# Antibody Fv variants against a bacterial nucleotidyl transferase domain

The target was a bacterial polymerase nucleotidyl transferase domain-containing protein, or possibly one domain of it.

Target sequence: MRKEEVLALLRSRWPELCALGVAELYLFGSLARGEARPRSDVDLLVAFATPPGFEGYWRVKEFLESLLGRPVDLVMKGALKPWAVSEVLGEAVRVA

Starting Fv: VH: EVTLKESGPALVKPTQTLTLTCTFSGFSADDSTVNPGWIRQPPGKALEWLANISWHAYKDYNPSLKNRLTISKDTSKNQVVLTMTNMDPVDTATYYCARIKFYRIDVWGQGTMVTVSS VL: DIQMTQSPSSLSASVGDRVTITCLASEDIMFELAWYQQKPGKAPKLLIYAAGNKPSGVPSRFSGSGSGTDYTLTISSLQPEDFATYYCQQPRYGPVTFGGGTKVEIK

Computed backbone of the complex, before any changes:
Amino acid sequence: MRKEEVLALLRSRWPELCALGVAELYLFGSLARGEARPRSDVDLLVAFATPPGFEGYWRVKEFLESLLGRPVDLVMKGALKPWAVSEVLGEAVRVA
Amino acid sequence: EVTLKESGPALVKPTQTLTLTCTFSGFSADDSTVNPGWIRQPPGKALEWLANISWHAYKDYNPSLKNRLTISKDTSKNQVVLTMTNMDPVDTATYYCARIKFYRIDVWGQGTMVTVSS
Amino acid sequence: DIQMTQSPSSLSASVGDRVTITCLASEDIMFELAWYQQKPGKAPKLLIYAAGNKPSGVPSRFSGSGSGTDYTLTISSLQPEDFATYYCQQPRYGPVTFGGGTKVEIK
């Protein structure tokens, strides 16, 4: 699945992601760089409007995996050290 | 297949500097989702994180050891190097190279035992 | 620094027993907790990440749960190959910190 296809799917379901508590979503990693292999995981960085707890995080992860038909490595922005956030955002593509 | 292999001396005298090299394969040092790093384990004791280095060569050190540690990478050789100064017998441990992916260490090297004694 | 307090430090169990290991974090780590299995003379192996996720190839008898500061690893039916030392780990902020380990021994 190519970067453009992933972004289109995510953007088409953005209202549902917002309803699940998502405030920001970014595509990063090999897909964002155009280097993904057919079996690559999808790397997504997420910020929630309010802290989600494990259950809220899991619901979004399951929704995304179902939508994309492949494993998602869902990383919370608030969980990363500041330098790691800067590195991820330097290559990331924001979803709507 | 991803592998990490540690190399360096098995025996170091007190006050000497330890230099360890990790050579890895099966992934690129330019992968922004992983950070090579080092973890040690004294015999019979818990694991202790030492340092890791990011895609952009950002260095993150254990604060309790930061004045003794230097981490660097050589992307052309797929290597990460750890230097630890002023070795002491309490630093005797197995030293592991590790691949850190955000919230987990998903690949460990076999480890190399370093003994610090006279 | 976030301290990880692991209990018990050791336990004895028989094949088939249900085993539960506890890890307490000194601060809220928001379910960002990993568990590792280490057999003697071997490097650790990842069992669980993000409190409850299992990598491919980890047997179904292993499960993790928890949130906030309180986390558990459960082995539902202990097998001979499960006698090892188990470590929890939080990666959220530097320094990365590990629990003291729980040695699971044959009874």

Binder residues are marked HC (heavy chain) or LC (light chain) and numbered sequentially along each chain. At the start, the LC loops lay against target Phe54, Tyr57, Trp58, Met76 and Ala79. The HC loops covered target Phe28, Val75, Leu80, Trp83 and Val88, with polar links to target Arg33, Asp73, Lys81, Glu87 and Glu91.

However plausible, all structures and binding effects here were computed, not measured.

## Design 1: LC F31G

LC Phe31, in CDR-L1, rested against target Gly53, Phe54, Tyr57 and Met76. With glycine there, predicted binding was far weaker, and the starting Fv remained the running best. The model could not place the variant reliably, probably because losing the ring left a hydrophobic patch uncovered.

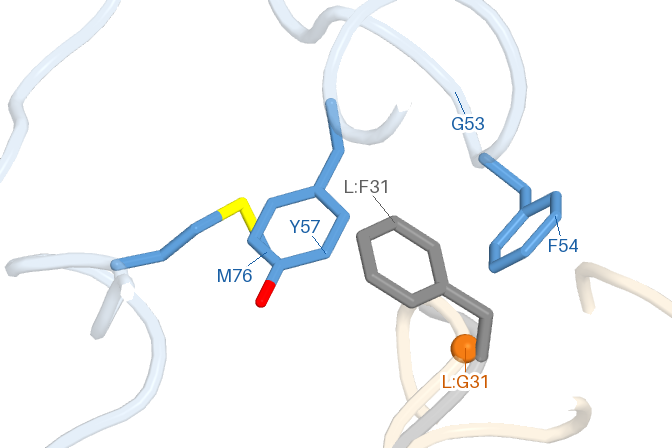
LC F31G overlaid on the earlier pose, with the old side chain gray, the new residue orange, and target Gly53, Phe54, Tyr57 and Met76 blue. Here and below, any dashes link polar atoms that lie close in one sampled model; a bond that most other predictions lack is treated as absent in the text.

## Design 2: LC A51F

LC Ala51, in CDR-L2, had no consistent contact with the target. Phenylalanine came out far ahead in the prediction, and this design became the running best.

The new ring met target Phe54, Tyr57 and Met76, and the residue's backbone hydrogen-bonded to target Trp58. LC Asn53 gained a hydrogen bond to target Tyr57, while LC Phe31 gave up target Tyr57 and Met76. The larger side chain likely filled nonpolar space that alanine could not reach.

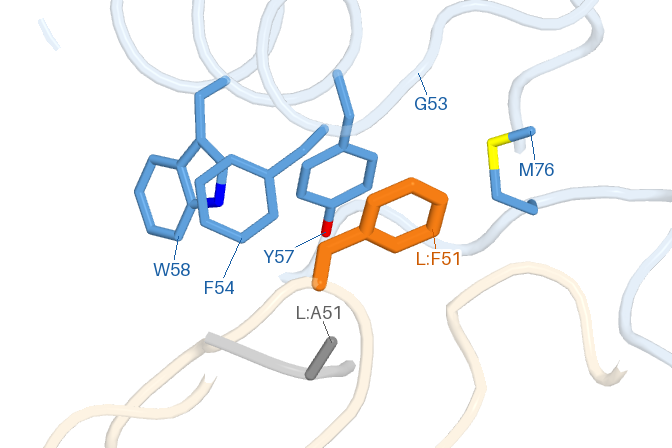
LC A51F near target Phe54, Tyr57, Trp58 and Met76, with the old binder overlaid on the new pose.

## Design 3: LC N53K

LC Asn53 hydrogen-bonded to target Tyr57 and Lys61 and leaned on target Trp58. By the model, the lysine variant was much less likely to bind than the running best. No dependable complex emerged. Lysine may have broken those bonds while bringing a like charge toward target Lys61.

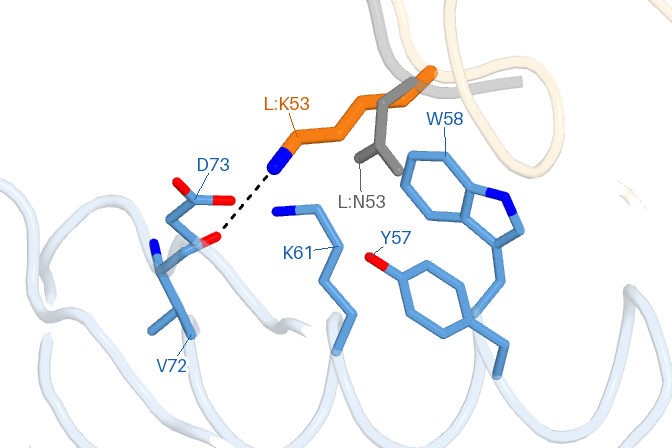
LC N53K beside target Tyr57, Trp58 and Lys61.

## Design 4: LC P91Y

LC Pro91, in CDR-L3, only grazed target Lys81. The tyrosine design was far inferior by the score, and its placement was uncertain. So faint a contact does not explain the loss, though proline's rigidity may have held the loop in shape.

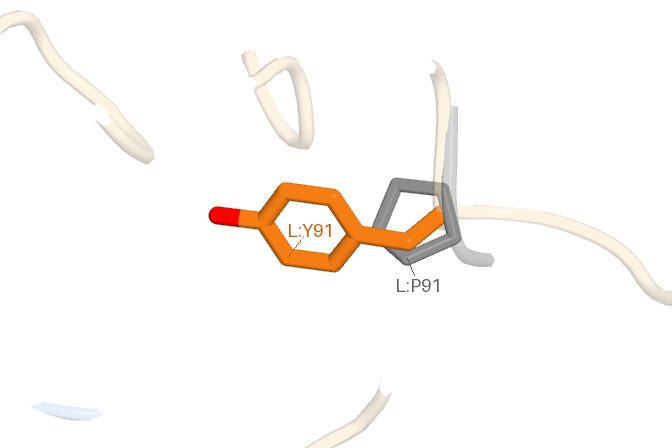
LC P91Y, with no target residue near enough to be drawn.

## Design 5: HC T33Y

HC Thr33, in CDR-H1, sat against target Phe28. Tyrosine came out behind the running best in the prediction. Yet it kept that contact, reached target Gly29, Val88 and Glu91, and hydrogen-bonded to the last of these. The contacts leave the result unexplained; fitting the bulky ring may have carried a cost.

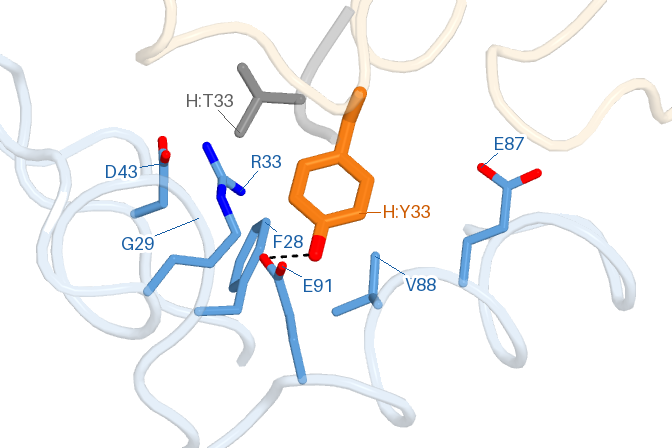
HC T33Y among target Phe28, Gly29, Val88 and Glu91.

## Design 6: HC S32G + HC S54T

HC Ser32 hydrogen-bonded to target Arg33 and Glu91. HC Ser54, in CDR-H2, touched target Trp83 and hydrogen-bonded to target Glu87. Together the mutations made predicted binding much weaker.

HC Thr54 kept serine's partners, but HC Gly32 lost its hydrogen bonds and merely brushed target Glu87. LC Arg92 also lost contact with target Ala79. The missing HC Ser32 hydroxyl seemed the likelier cause, although neither mutation was tried alone.

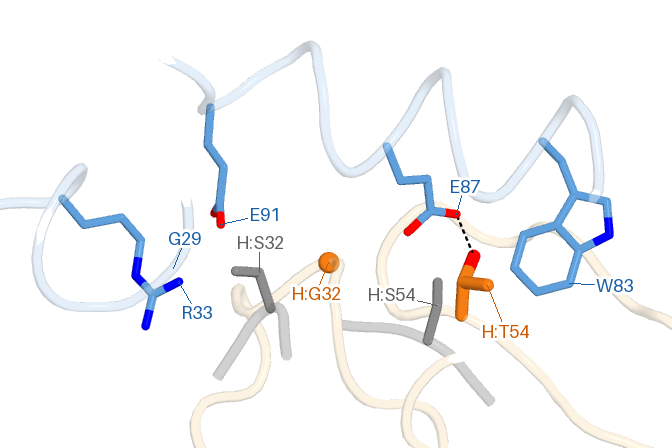
HC S32G + HC S54T with target Arg33, Trp83, Glu87 and Glu91.

## Design 7: LC E32L + LC F51A

LC Glu32 lay against target Ala79, and LC Phe51 covered target Phe54, Tyr57 and Met76. By the score, the double mutant was inferior to the running best.

LC Leu32 reached target Met76, but LC Ala51 made no lasting contact, and LC Asn53 lost its hydrogen bond to target Tyr57. New contacts joined HC Thr33, LC Met30 and LC Phe31 to target Asp43, Ala79 and Tyr57, respectively. Given design 2, removing the ring probably drove the decline.

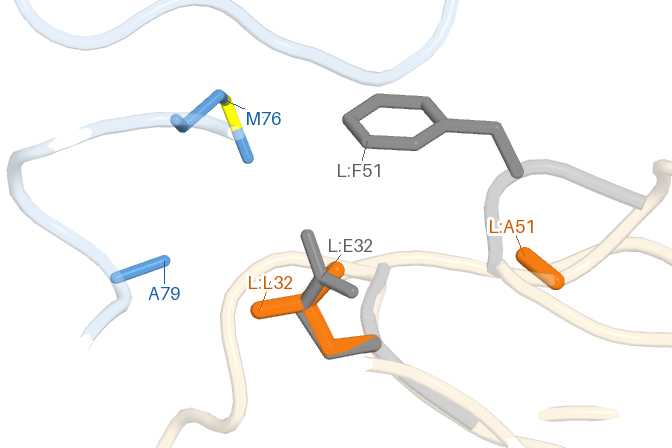
LC E32L + LC F51A near target Met76 and Ala79, with the old binder overlaid on the new pose.

## Design 8: HC R104Y + LC F51M

HC Arg104, in CDR-H3, formed a salt bridge with target Asp73, while LC Phe51 occupied the patch around target Phe54. This pair fell far behind in the prediction and gave no trustworthy pose. Tyrosine lacks arginine's charge and methionine lacks a flat aromatic face, so either mutation could have been responsible.

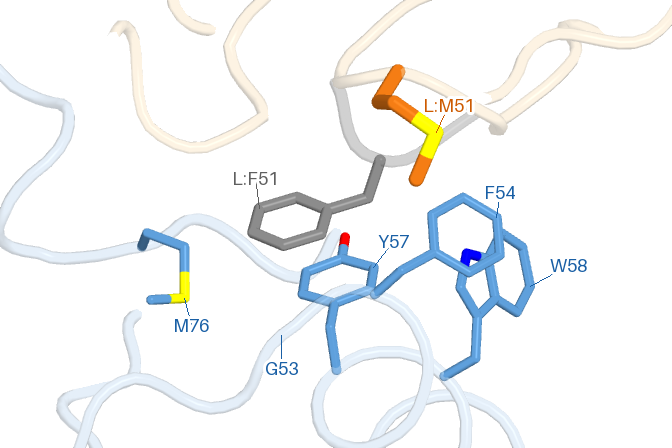
LC F51M overlaid on the earlier pose, near target Phe54, Tyr57, Trp58 and Met76.

## Design 9: LC E32H

LC Glu32, in CDR-L1, contacted target Ala79. Histidine left the Fv much less likely to bind, by the model, with no settled position on the target. The old contact offered little explanation. Leucine had still allowed a pose in design 7, so histidine's shape may have mattered more than the lost charge, though that design also differed at LC position 51.

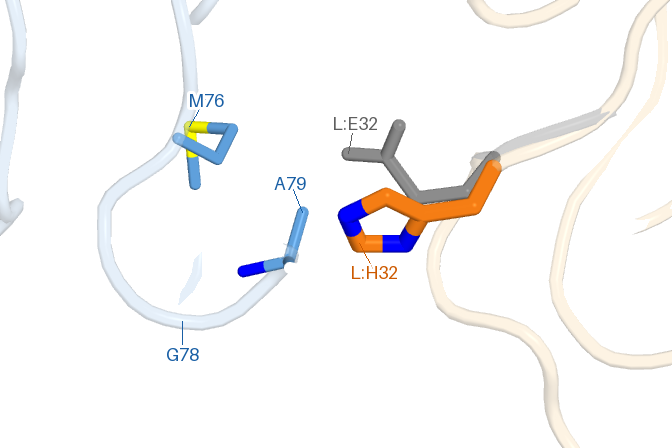
LC E32H overlaid on the earlier pose, near target Met76, Gly78 and Ala79.

## Design 10: HC N52R + LC G94A

HC Asn52 made only glancing contact with target Trp83, and the backbone of LC Gly94 hydrogen-bonded to target Lys81. Predicted binding was far weaker for the pair, and the complex could not be modelled with confidence. Arginine may have crowded the interface, or alanine may have disfavored a backbone turn open to glycine.

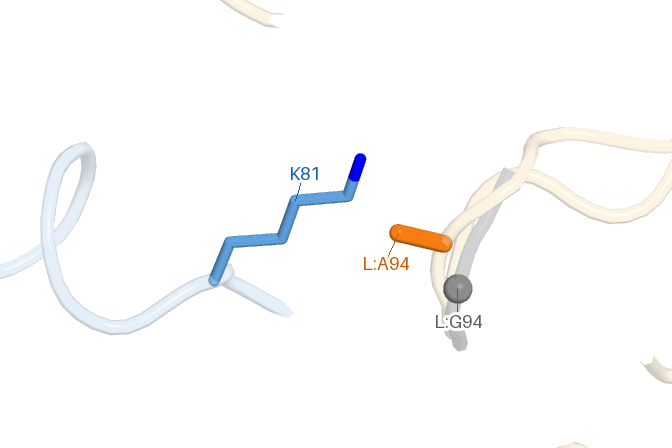
LC G94A overlaid on the earlier pose, beside target Lys81.

## Design 11: HC D60N + LC N53D

HC Asp60 formed a salt bridge with target Lys81 and touched target Trp83. LC Asn53 engaged target Tyr57, Trp58 and Lys61. The design was greatly inferior by the score and had no reliable pose. Both mutations roughly preserve shape, which pointed to charge or hydrogen bonding without showing which position mattered.

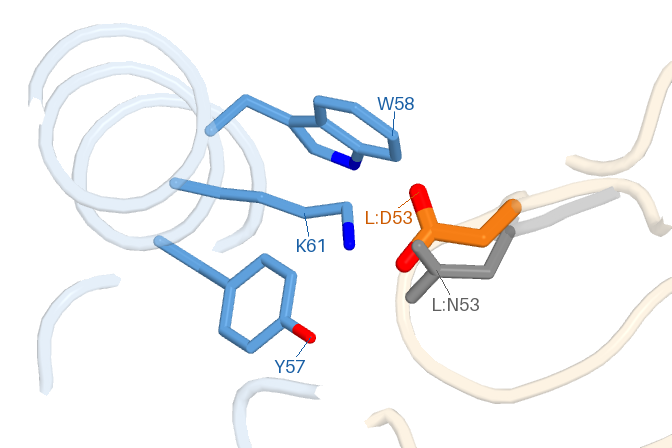
LC N53D overlaid on the earlier pose, near target Tyr57, Trp58 and Lys61.

## Design 12: HC Y58L

HC Tyr58, in CDR-H2, rested on target Trp83. Leucine gave weaker predicted binding than the running best. It still touched the tryptophan, but a branched aliphatic side chain probably matched the flat indole less well than a ring had.

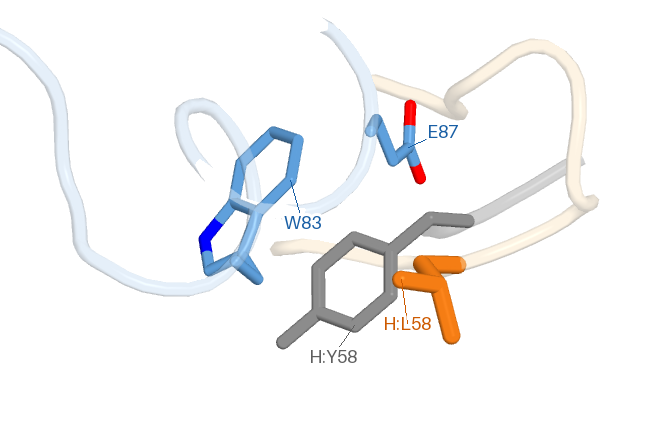
HC Y58L beside target Trp83 and Glu87.

## Design 13: LC G52E

LC Gly52 lay just within reach of target Phe54 and Trp58. With glutamate, the design came out far behind in the prediction, and no clear binding mode appeared. There was probably little room for a side chain beside those rings, and burying a charge would add to the cost.

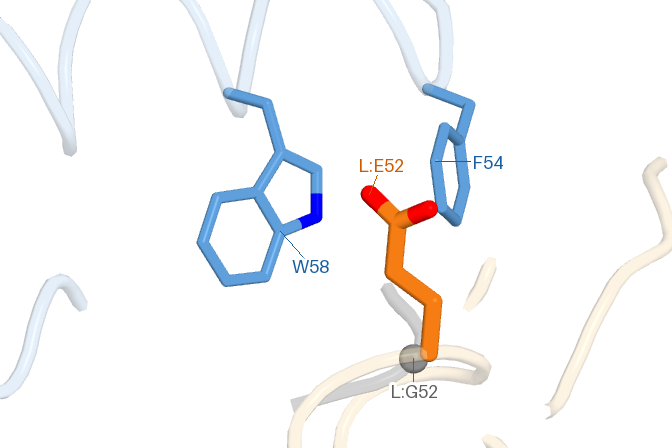
LC G52E overlaid on the earlier pose, near target Phe54 and Trp58.

## Design 14: HC T33K

In the running best, HC Thr33 still touched target Phe28. The lysine variant was more likely to bind, by the model, and became the running best, carrying LC A51F with it.

HC Lys33 lay along target Asp43 and formed a salt bridge with it. Elsewhere, LC Met30 gained contact with target Pro51, and HC Lys101 lost its salt bridge to target Asp73. The gain likely came from the new charge pair, which neither threonine nor tyrosine could supply.

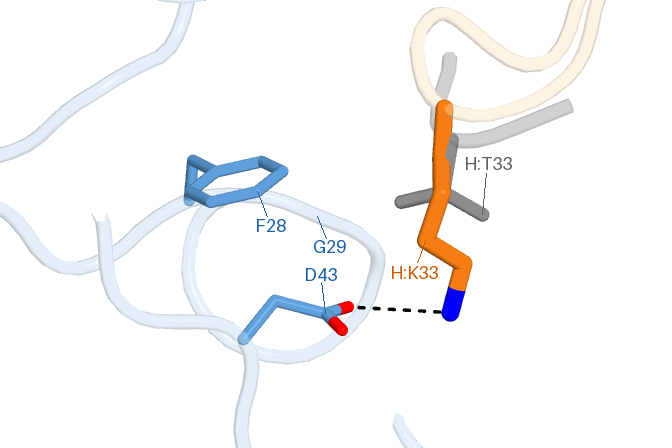
HC T33K with target Phe28, Gly29 and Asp43.

## Design 15: HC S54L + LC N53Y

HC Ser54 hydrogen-bonded to target Glu87 and touched target Trp83, while LC Asn53 did the same with target Tyr57 and Trp58. Against the new running best, predicted binding was much weaker. The model found no convincing arrangement. Each mutation replaced a compact polar group with a bulky one, so crowding or lost hydrogen bonds at either site were plausible causes.

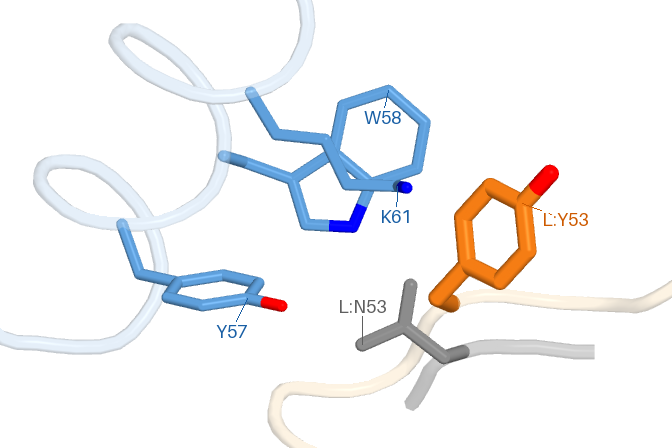
LC N53Y beside target Tyr57, Trp58 and Lys61.

## Design 16: LC G52L

Leucine replaced LC Gly52, which skimmed target Phe54 and Trp58. The result was far inferior by the score, with the binder's position unresolved. Charged and nonpolar replacements had now fared alike, suggesting a need for glycine's small size or backbone freedom.

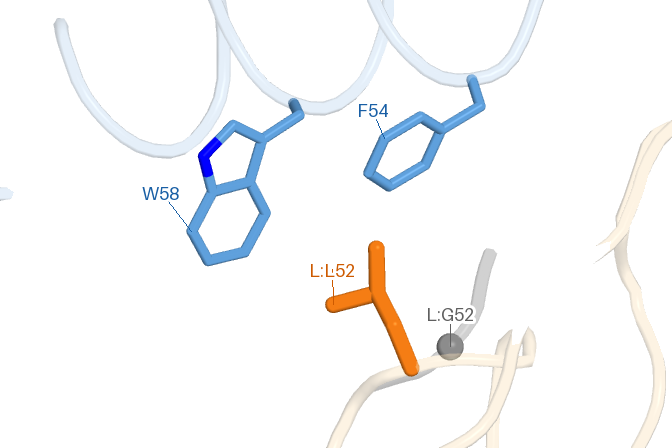
LC G52L beside target Phe54 and Trp58.

## Design 17: HC H56K + LC V96I

HC His56 lay against target Glu87, and LC Val96 had no persistent target contact. The pair came out ahead in the prediction and became the running best.

HC Lys56 still touched target Glu87, without a salt bridge, and LC Ile96 likewise held no steady contact. The contacts did not explain the gain. Lysine's charge may have suited the acidic neighborhood, or isoleucine may have improved packing within the Fv.

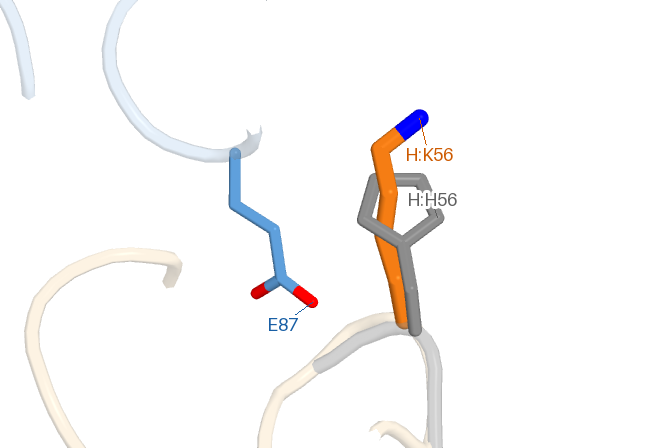
HC H56K beside target Glu87.

## The overall best: HC T33K + HC H56K + LC A51F + LC V96I

Design 17 was the best overall. Its predicted binding was far stronger than that of the starting Fv, and its interface was modelled with confidence.

Final Fv: VH: EVTLKESGPALVKPTQTLTLTCTFSGFSADDSKVNPGWIRQPPGKALEWLANISWKAYKDYNPSLKNRLTISKDTSKNQVVLTMTNMDPVDTATYYCARIKFYRIDVWGQGTMVTVSS VL: DIQMTQSPSSLSASVGDRVTITCLASEDIMFELAWYQQKPGKAPKLLIYAFGNKPSGVPSRFSGSGSGTDYTLTISSLQPEDFATYYCQQPRYGPITFGGGTKVEIK

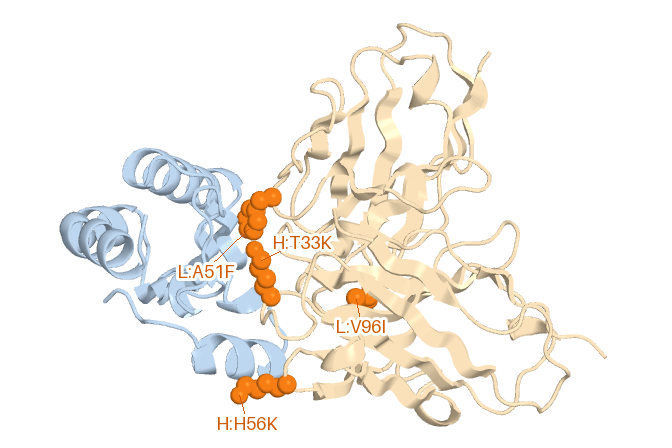
The whole final complex, with the target pale blue, the binder pale orange, and side chains that differ from the start as orange spheres.

## What this target wants from a binder

The predictions favored aromatic rings at LC positions 31 and 51, covering the patch formed by target Phe54, Tyr57 and Met76. Beside them, they favored glycine at LC 52 and a small neutral amide at LC 53. LC Glu32 and LC Pro91 also appeared worth keeping, for less clear reasons.

On the HC, the predictions favored lysine at position 33, facing target Asp43, and an aromatic ring at 58, against target Trp83. The best design also kept the hydrogen bonds of HC Ser32, HC Ser54 and LC Gly94, and the salt bridges from HC Asp60 to target Lys81 and from HC Arg104 to target Asp73. Those positions, like HC 56 and LC 96, were varied only in pairs, so their individual worth remained uncertain. HC Phe102 covered target Phe28, Leu80 and Val88 but was never varied.

The predictions disfavored removing interface rings, adding a side chain at LC 52, and placing charge or bulk at LC 53. At HC 33, they preferred a complementary charge to a large ring that simply touched more of the target.